# Antibody substitutions against L-dopachrome isomerase

The target is L-dopachrome isomerase from Desulfovibrionales (residues unprefixed): MPCLELTTNVRVQDKNTLMRSLSACVCTELCKAETYMMVMVKDEMPMLFGGNDEPVAHMSLRALGLKDDLIRKLAGALTEMMHTELGIESQRVYIAFTDVDPGMWAWDGRTFA

The starting Fv (heavy chain H:, light chain L:, each numbered sequentially): VH: DVQLQESGPSLVKPSQTLSLTCSVTGDASTRGPSSWIRKFPGNRLEYMGFVTYNGRTKYNPSLKSRISITRDTSKNQYYLDLNSVTTEDTATYYCANGSFRYWGQGTLVTVSA VL: DIVLTQSPATLSVTPGNSVSLSCRASQSVSFNLHWYQQKSHESPRLLIKYIKVLLSGIPSRFSGSGSGTDFTLSINSVETEDFGMYFCQQHVGKIITFGGGTKLEIK

All structures and binding outcomes here come from computed models of the complex, not from measurements.

## 1. L:Y50N/L:S56T

In CDR-L2, L:Tyr50 lies against the helical residues Ser21, Met81 and Glu85 and hydrogen-bonds to Glu85, while L:Ser56 hydrogen-bonds to Asp14.

The predicted call is far worse, so the starting design remains the incumbent. The variant cannot be placed reliably on the target. I suspect asparagine is too short to replace the ring, though both changes could contribute.

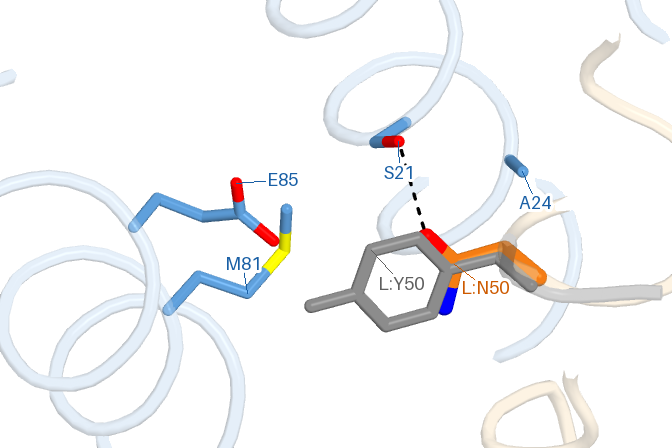
L:Y50N beside Ser21, Met81 and Glu85, with the old side chain gray, the new one orange and target residues blue. Only one of the repeated predictions is pictured each time, with dashes for its possible hydrogen bonds; the text counts only contacts that most of the models share.

## 2. H:Y53G/H:R56L/L:V53L/L:S56D

In CDR-H2, H:Tyr53 grazes Glu54 and H:Arg56 forms a salt bridge with Glu89. L:Val53 rests against Arg20, and L:Ser56 bonds to Asp14.

With these in place, the binder is expected to bind far worse. The pose shifts: L:Asp56 pairs with Arg20 and L:Leu53 adds Ser21, but H:Gly53 loses contact and the L:Lys52–Glu34 salt bridge breaks. H:Leu56 touches Glu89 without complementing its charge. The lost ion pairs probably outweigh the gains.

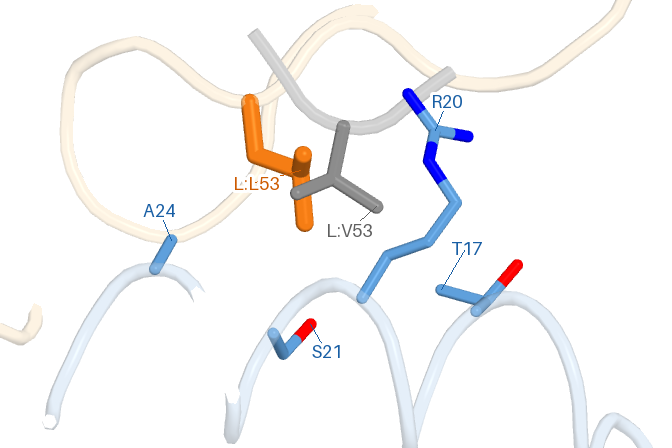
L:V53L near Thr17, Arg20 and Ser21.

## 3. H:F50L/H:Y53L/L:K52H/L:L55Y

H:Phe50 sits against His83, H:Tyr53 skims Glu54, L:Lys52 pairs with Glu34, and L:Leu55 contacts Thr17.

Once these are introduced, the modelled interaction weakens. H:Leu50 falls short of His83, and L:His52 offers Glu34 only a hydrogen bond. L:Tyr55 keeps Thr17, but L:Tyr50 loses its packing against Glu85. Giving up both a ring and a charge is a plausible cost.

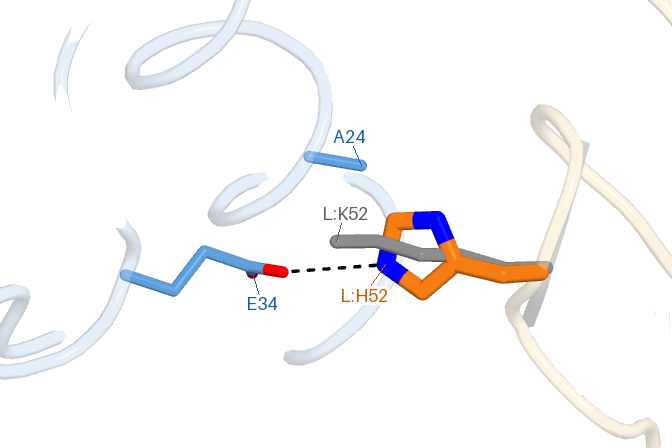
L:K52H with Ala24 and Glu34.

## 4. H:R31Y/H:G32L

These CDR-H1 residues contribute little: H:Arg31 has no lasting contact, and H:Gly32 only brushes Gly87.

Predicted binding improves, and this variant becomes the incumbent. H:Tyr31 settles against Val10, Pro55 and Gly87 in the target's loops, while H:Leu32 covers Glu85 and Leu86 at the helix end. The pair probably helps by burying largely nonpolar surface, even though L:Leu55 lets go of Thr17.

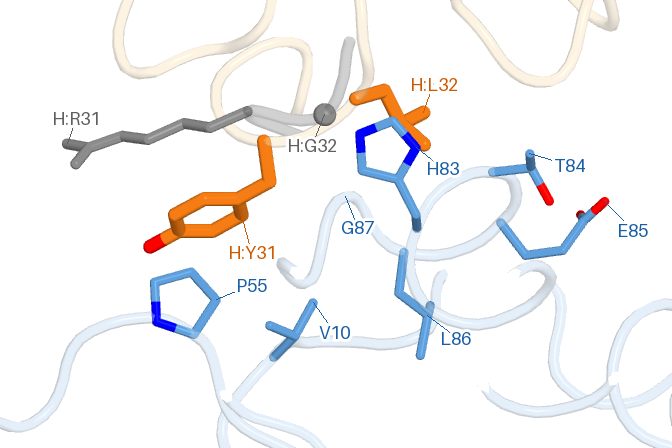
H:R31Y/H:G32L among Val10, Pro55, Glu85, Leu86 and Gly87.

## 5. H:A28T/H:P33E/H:G98R/L:S30V

H:Ala28 makes no stable contact, H:Pro33 lightly touches His83 and Gly87, and H:Gly98 in CDR-H3 grazes Thr84. L:Ser30 in CDR-L1 hydrogen-bonds to Glu29.

The variant's predicted affinity is lower than the incumbent's. H:Glu33 bonds to His83, and H:Arg98 lies along His83 and Thr84. However, L:Val30 cannot keep the Glu29 bond, H:Tyr31 leaves Val10 and Pro55, and H:Leu32 leaves Glu85. The larger side chains may displace CDR-H1.

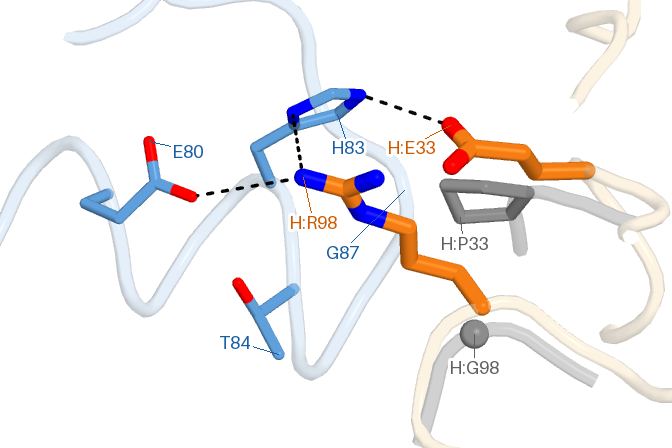
H:G98R/H:P33E near Glu80, His83 and Thr84.

## 6. H:A28Q/L:Y50N

H:Ala28 is free of the target, whereas L:Tyr50 spans Ser21, Met81 and Glu85.

The computed call is far worse, with no dependable placement of the binder. Variant 1 shares both L:Y50N and this result, which points to the tyrosine, although neither variant changes it alone.

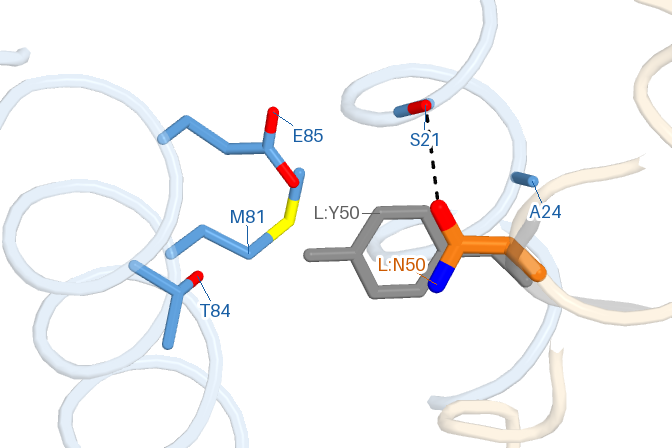
L:Y50N with Ser21, Met81, Thr84 and Glu85.

## 7. H:A28T/L:L55V

Neither H:Ala28 nor L:Leu55 holds a persistent contact in the incumbent.

With both replaced, the binder is predicted to bind about the same, and the incumbent stays. H:Thr28 remains unengaged and L:Val55 just reaches Thr17. Nearby, H:Thr30 meets Gln13 and L:Ser56 bonds to Thr17, without evident benefit. Both substituted positions seem to tolerate modest changes.

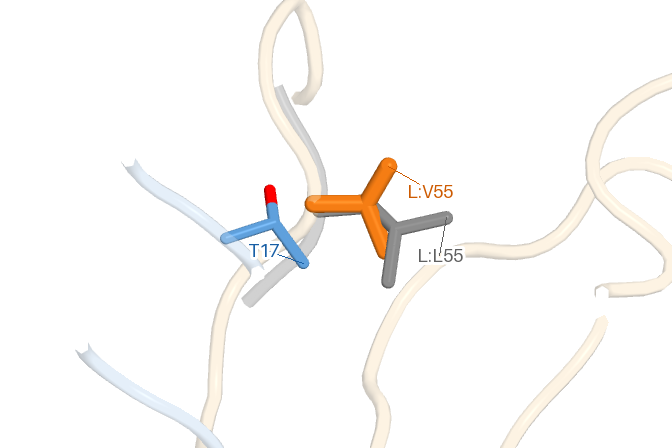
L:L55V beside Thr17.

## 8. H:D27E/H:S99L/L:V53M/L:S56R

H:Asp27 pairs with Arg11 and hydrogen-bonds to Gln13. H:Ser99 skims Thr84 and Glu85, L:Val53 contacts Arg20, and L:Ser56 brushes Asp14 and Thr17.

Once these go in, the predicted interaction weakens greatly. H:Leu99 rests on Thr84 and L:Met53 adds Ser21, but H:Glu27 and L:Arg56 find no partners, and the L:Lys52–Glu34 bridge is lost. Glutamate preserves the charge at H:27, so side-chain length may matter there.

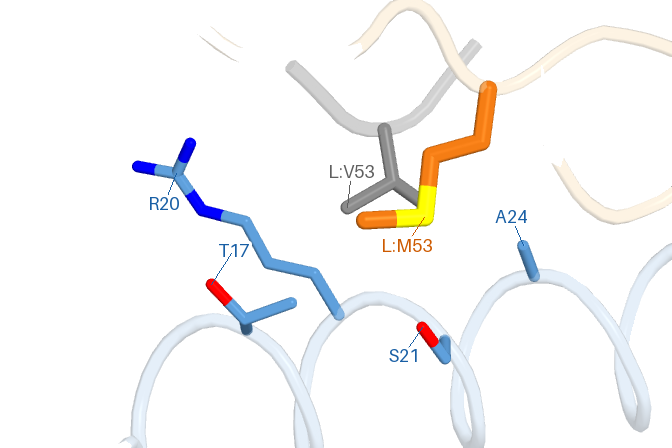
L:V53M near Thr17, Arg20 and Ser21.

## 9. H:F50M/H:R56V

H:Phe50 leans on His83, and H:Arg56 pairs with Glu89.

Binding after these substitutions is reduced in the model. H:Met50 only grazes His83, and H:Val56 loses the target altogether. A flat ring probably suits the histidine, and a long cation the glutamate, but their contributions cannot be separated here.

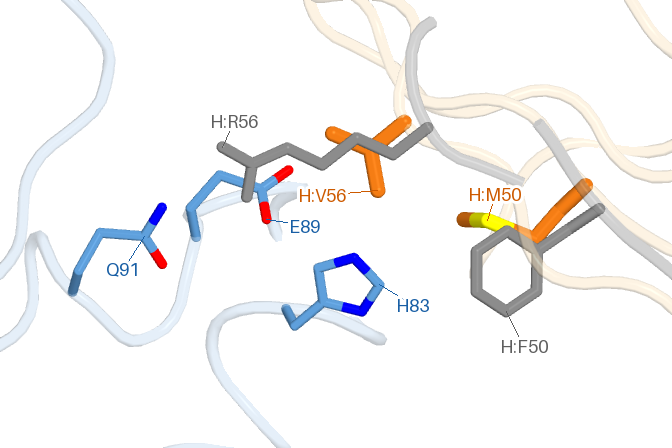
H:R56V/H:F50M with His83, Glu89 and Gln91.

## 10. H:S29N/H:T52N/H:S99G/L:L55V

H:Ser29 and L:Leu55 have no regular partners. H:Thr52 lightly touches His83 and Glu89, and H:Ser99 skims Thr84 and Glu85.

Predicted affinity is higher than the incumbent's, and all four substitutions are carried forward. H:Asn52 hydrogen-bonds to His83 and Glu89, and H:Asn29 approaches Val10, Arg11, Gln13 and Leu86. H:Gly99 and L:Val55 make only glancing contacts, and H:Asp27 loses its Gln13 bond. The H:Asn52 amide, which can both donate and accept hydrogen bonds, is a likely contributor, though it is not tested alone.

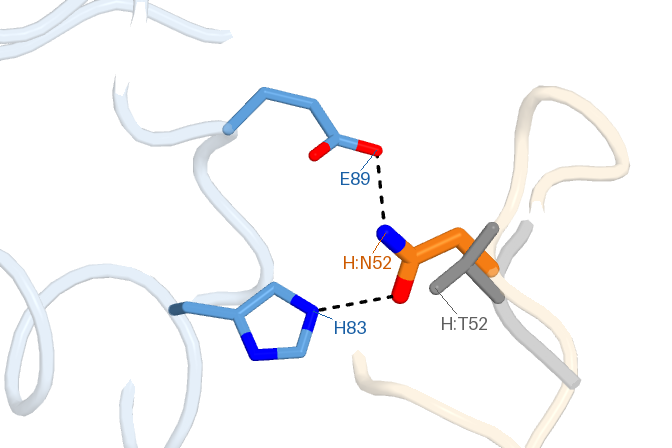
H:T52N with His83 and Glu89.

## 11. H:Y31I/L:S30N/L:F31E/L:S56R

H:Tyr31 lies against Pro55, and L:Phe31 covers a helical patch of Cys25, Thr28, Ala77 and Met81. L:Ser30 bonds to Glu29, and L:Ser56 to Asp14 and Thr17.

The predicted call is far worse, and no trustworthy pose emerges. My main suspect is L:Glu31, which would put a negative charge on a mostly nonpolar patch near Glu29.

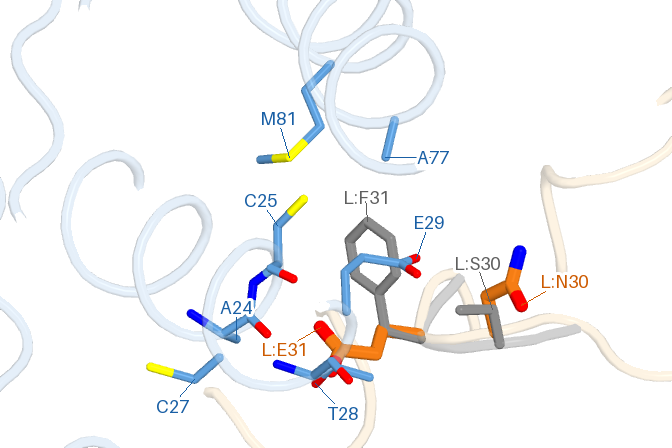
L:F31E/L:S30N laid onto the earlier design's pose, near Cys25, Thr28, Glu29, Ala77 and Met81.

## 12. H:Y31A/H:Y53H

H:Tyr31 and H:Tyr53 both rest against Pro55.

With these in place, the binder is expected to bind worse. H:His53 retains Pro55, but H:Ala31 only brushes the surrounding loops, and H:Pro33 moves from His83 to Gly87. Losing the ring at H:31 is the likelier cause, since aromatic faces pack well against proline.

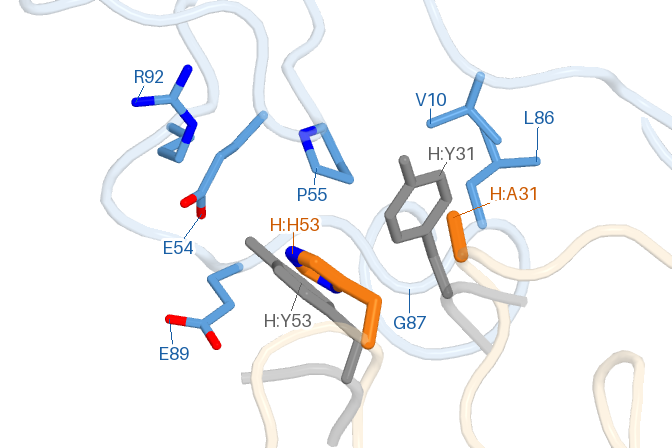
H:Y53H/H:Y31A near Val10, Glu54, Pro55 and Gly87.

## 13. H:N54K/L:F31I/L:Y50N/L:V55Y

H:Asn54 hydrogen-bonds to Glu89, and L:Val55 grazes Thr17. L:Phe31 and L:Tyr50 cover neighboring helical patches that share Met81.

Once these are introduced, the modelled interaction weakens sharply. H:Lys54 gains a salt bridge with Glu54, and L:Tyr55 remains peripheral. L:Ile31 keeps only Cys25 and Thr28, while L:Asn50 merely bonds to Ser21. Neither reaches Met81, and uncovering it probably costs more than the new ion pair returns.

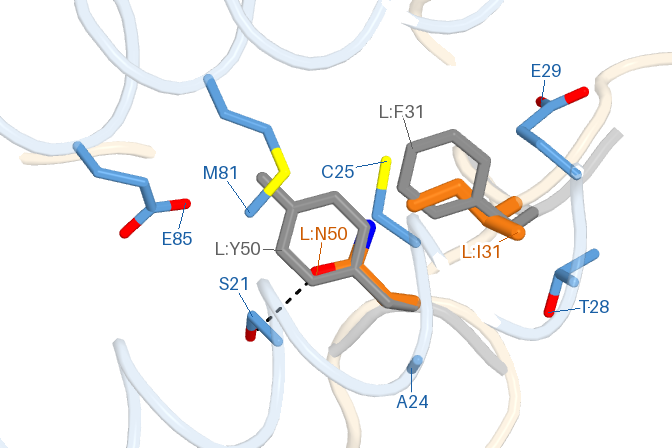
L:F31I/L:Y50N with Ser21, Cys25, Thr28, Met81 and Glu85.

## 14. H:F50L/H:G99D/L:F31V/L:V55I

H:Phe50 contacts His83, and L:Phe31 covers Cys25, Thr28, Ala77 and Met81. H:Gly99 and L:Val55 skim Thr84 and Thr17, respectively.

Predicted binding is greatly reduced. The binder moves to a different surface, with H:Leu50 against Ala113, H:Asp99 near Trp107 and Arg110, and L:Val31 and L:Ile55 out of contact. Removing both phenylalanines may leave too little to hold the original site, and an aspartate near Glu85 could add repulsion.

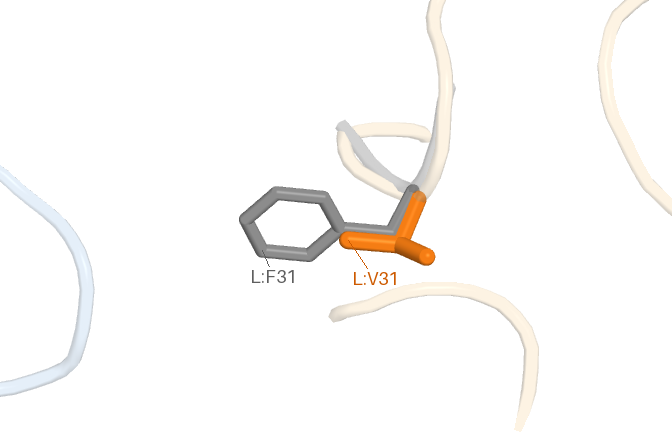
L:F31V, with the old binder laid onto the new pose and no target residue close enough to draw.

## 15. H:N29S/H:Y31R/H:L32G/H:N52T

These substitutions restore starting residues. In the incumbent, H:Asn29 brushes the Val10–Gln13 loop and Leu86, H:Tyr31 contacts Pro55, H:Leu32 covers Glu85 and Leu86, and H:Asn52 bonds to His83 and Glu89.

The variant's computed affinity is lower. H:Arg31 does reach Val10 and Pro55, but H:Ser29, H:Gly32 and H:Thr52 make only faint contacts, and L:Ser30 loses its Glu29 bond. This supports the earlier substitutions as a group.

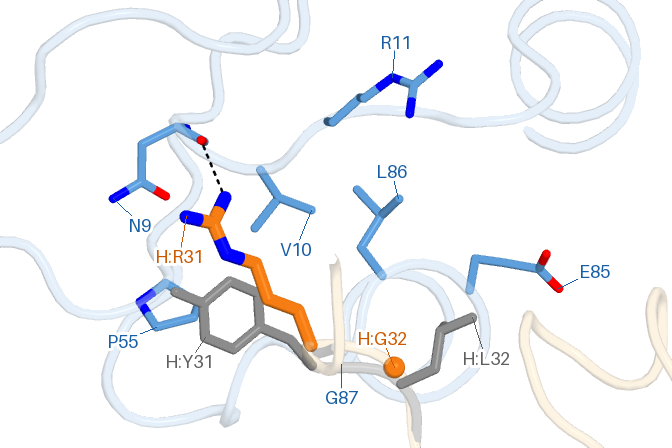
H:Y31R/H:L32G near Val10, Pro55, Glu85 and Leu86.

## 16. H:A28V/H:N54K/L:I51A/L:I95P

H:Ala28 grazes Gln13, and H:Asn54 bonds to Glu89. L:Ile51 in CDR-L2 and L:Ile95 in CDR-L3 have no sustained target contact.

The predicted call is better, and this variant becomes the incumbent. H:Lys54 pairs with Glu54 and lies against Glu89, a good chemical match for these acidic loops. H:Asn29 gains a bond to the Leu86 backbone, while H:Asn52 loses its His83 bond. The other new residues stay off the target, so contacts do not explain any part they play.

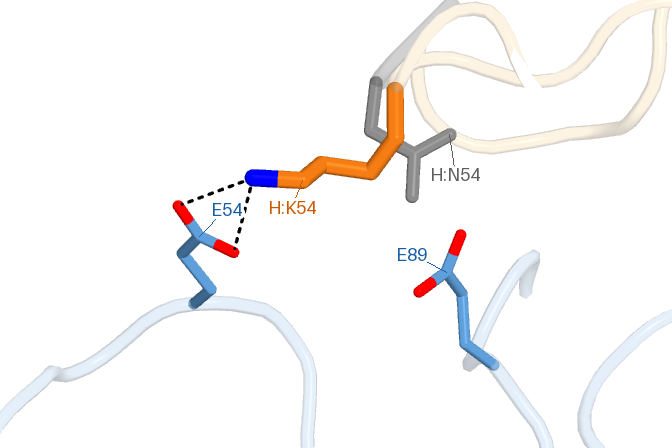
H:N54K with Glu54 and Glu89.

## What this target wants

Variant 16 is the best overall, with a confidently modelled interface and far better predicted binding than the start. It carries H:A28V/H:S29N/H:R31Y/H:G32L/H:T52N/H:N54K/H:S99G and L:I51A/L:L55V/L:I95P.

Its sequence: VH: DVQLQESGPSLVKPSQTLSLTCSVTGDVNTYLPSSWIRKFPGNRLEYMGFVNYKGRTKYNPSLKSRISITRDTSKNQYYLDLNSVTTEDTATYYCANGGFRYWGQGTLVTVSA VL: DIVLTQSPATLSVTPGNSVSLSCRASQSVSFNLHWYQQKSHESPRLLIKYAKVLVSGIPSRFSGSGSGTDFTLSINSVETEDFGMYFCQQHVGKPITFGGGTKLEIK

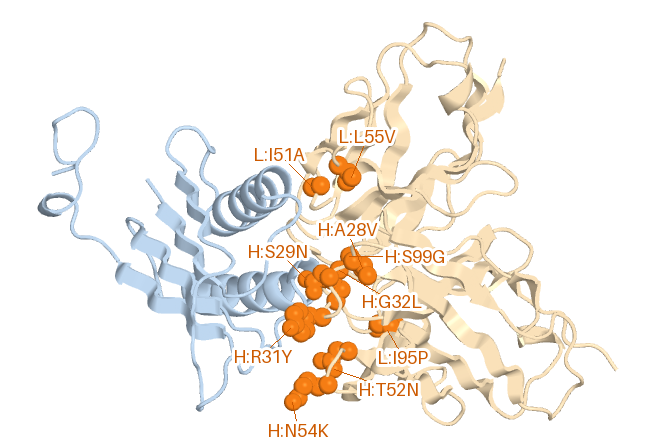
The final complex, with the target pale blue, the binder pale orange and side chains that differ from the start as orange spheres.

Every variant changes several residues, so preferences at single positions are inferences. The predictions favor aromatic rings on the helices: L:Phe31 and L:Tyr50 around Met81, and H:Phe50 against His83. Beside them, they favor a ring at H:31 against Pro55 and a leucine at H:32 over Glu85 and Leu86.

Around this core, the models favor complementary charges: H:Asp27 for Arg11, H:Lys54 for Glu54, H:Arg56 for Glu89, L:Lys52 for Glu34, and the framework residue L:Lys49 for Glu85. Small polar side chains supply hydrogen bonds, from H:Asn29 to the Leu86 backbone, H:Asn52 to Glu89, L:Ser30 to Glu29, and L:Ser56 to Asp14 and Thr17. H:28 and L:55 appear more forgiving.

The predictions argue against shrinking the aromatic residues, putting an acid at L:31, crowding H:33, H:98 or H:99, and giving up established salt bridges for extra contacts elsewhere.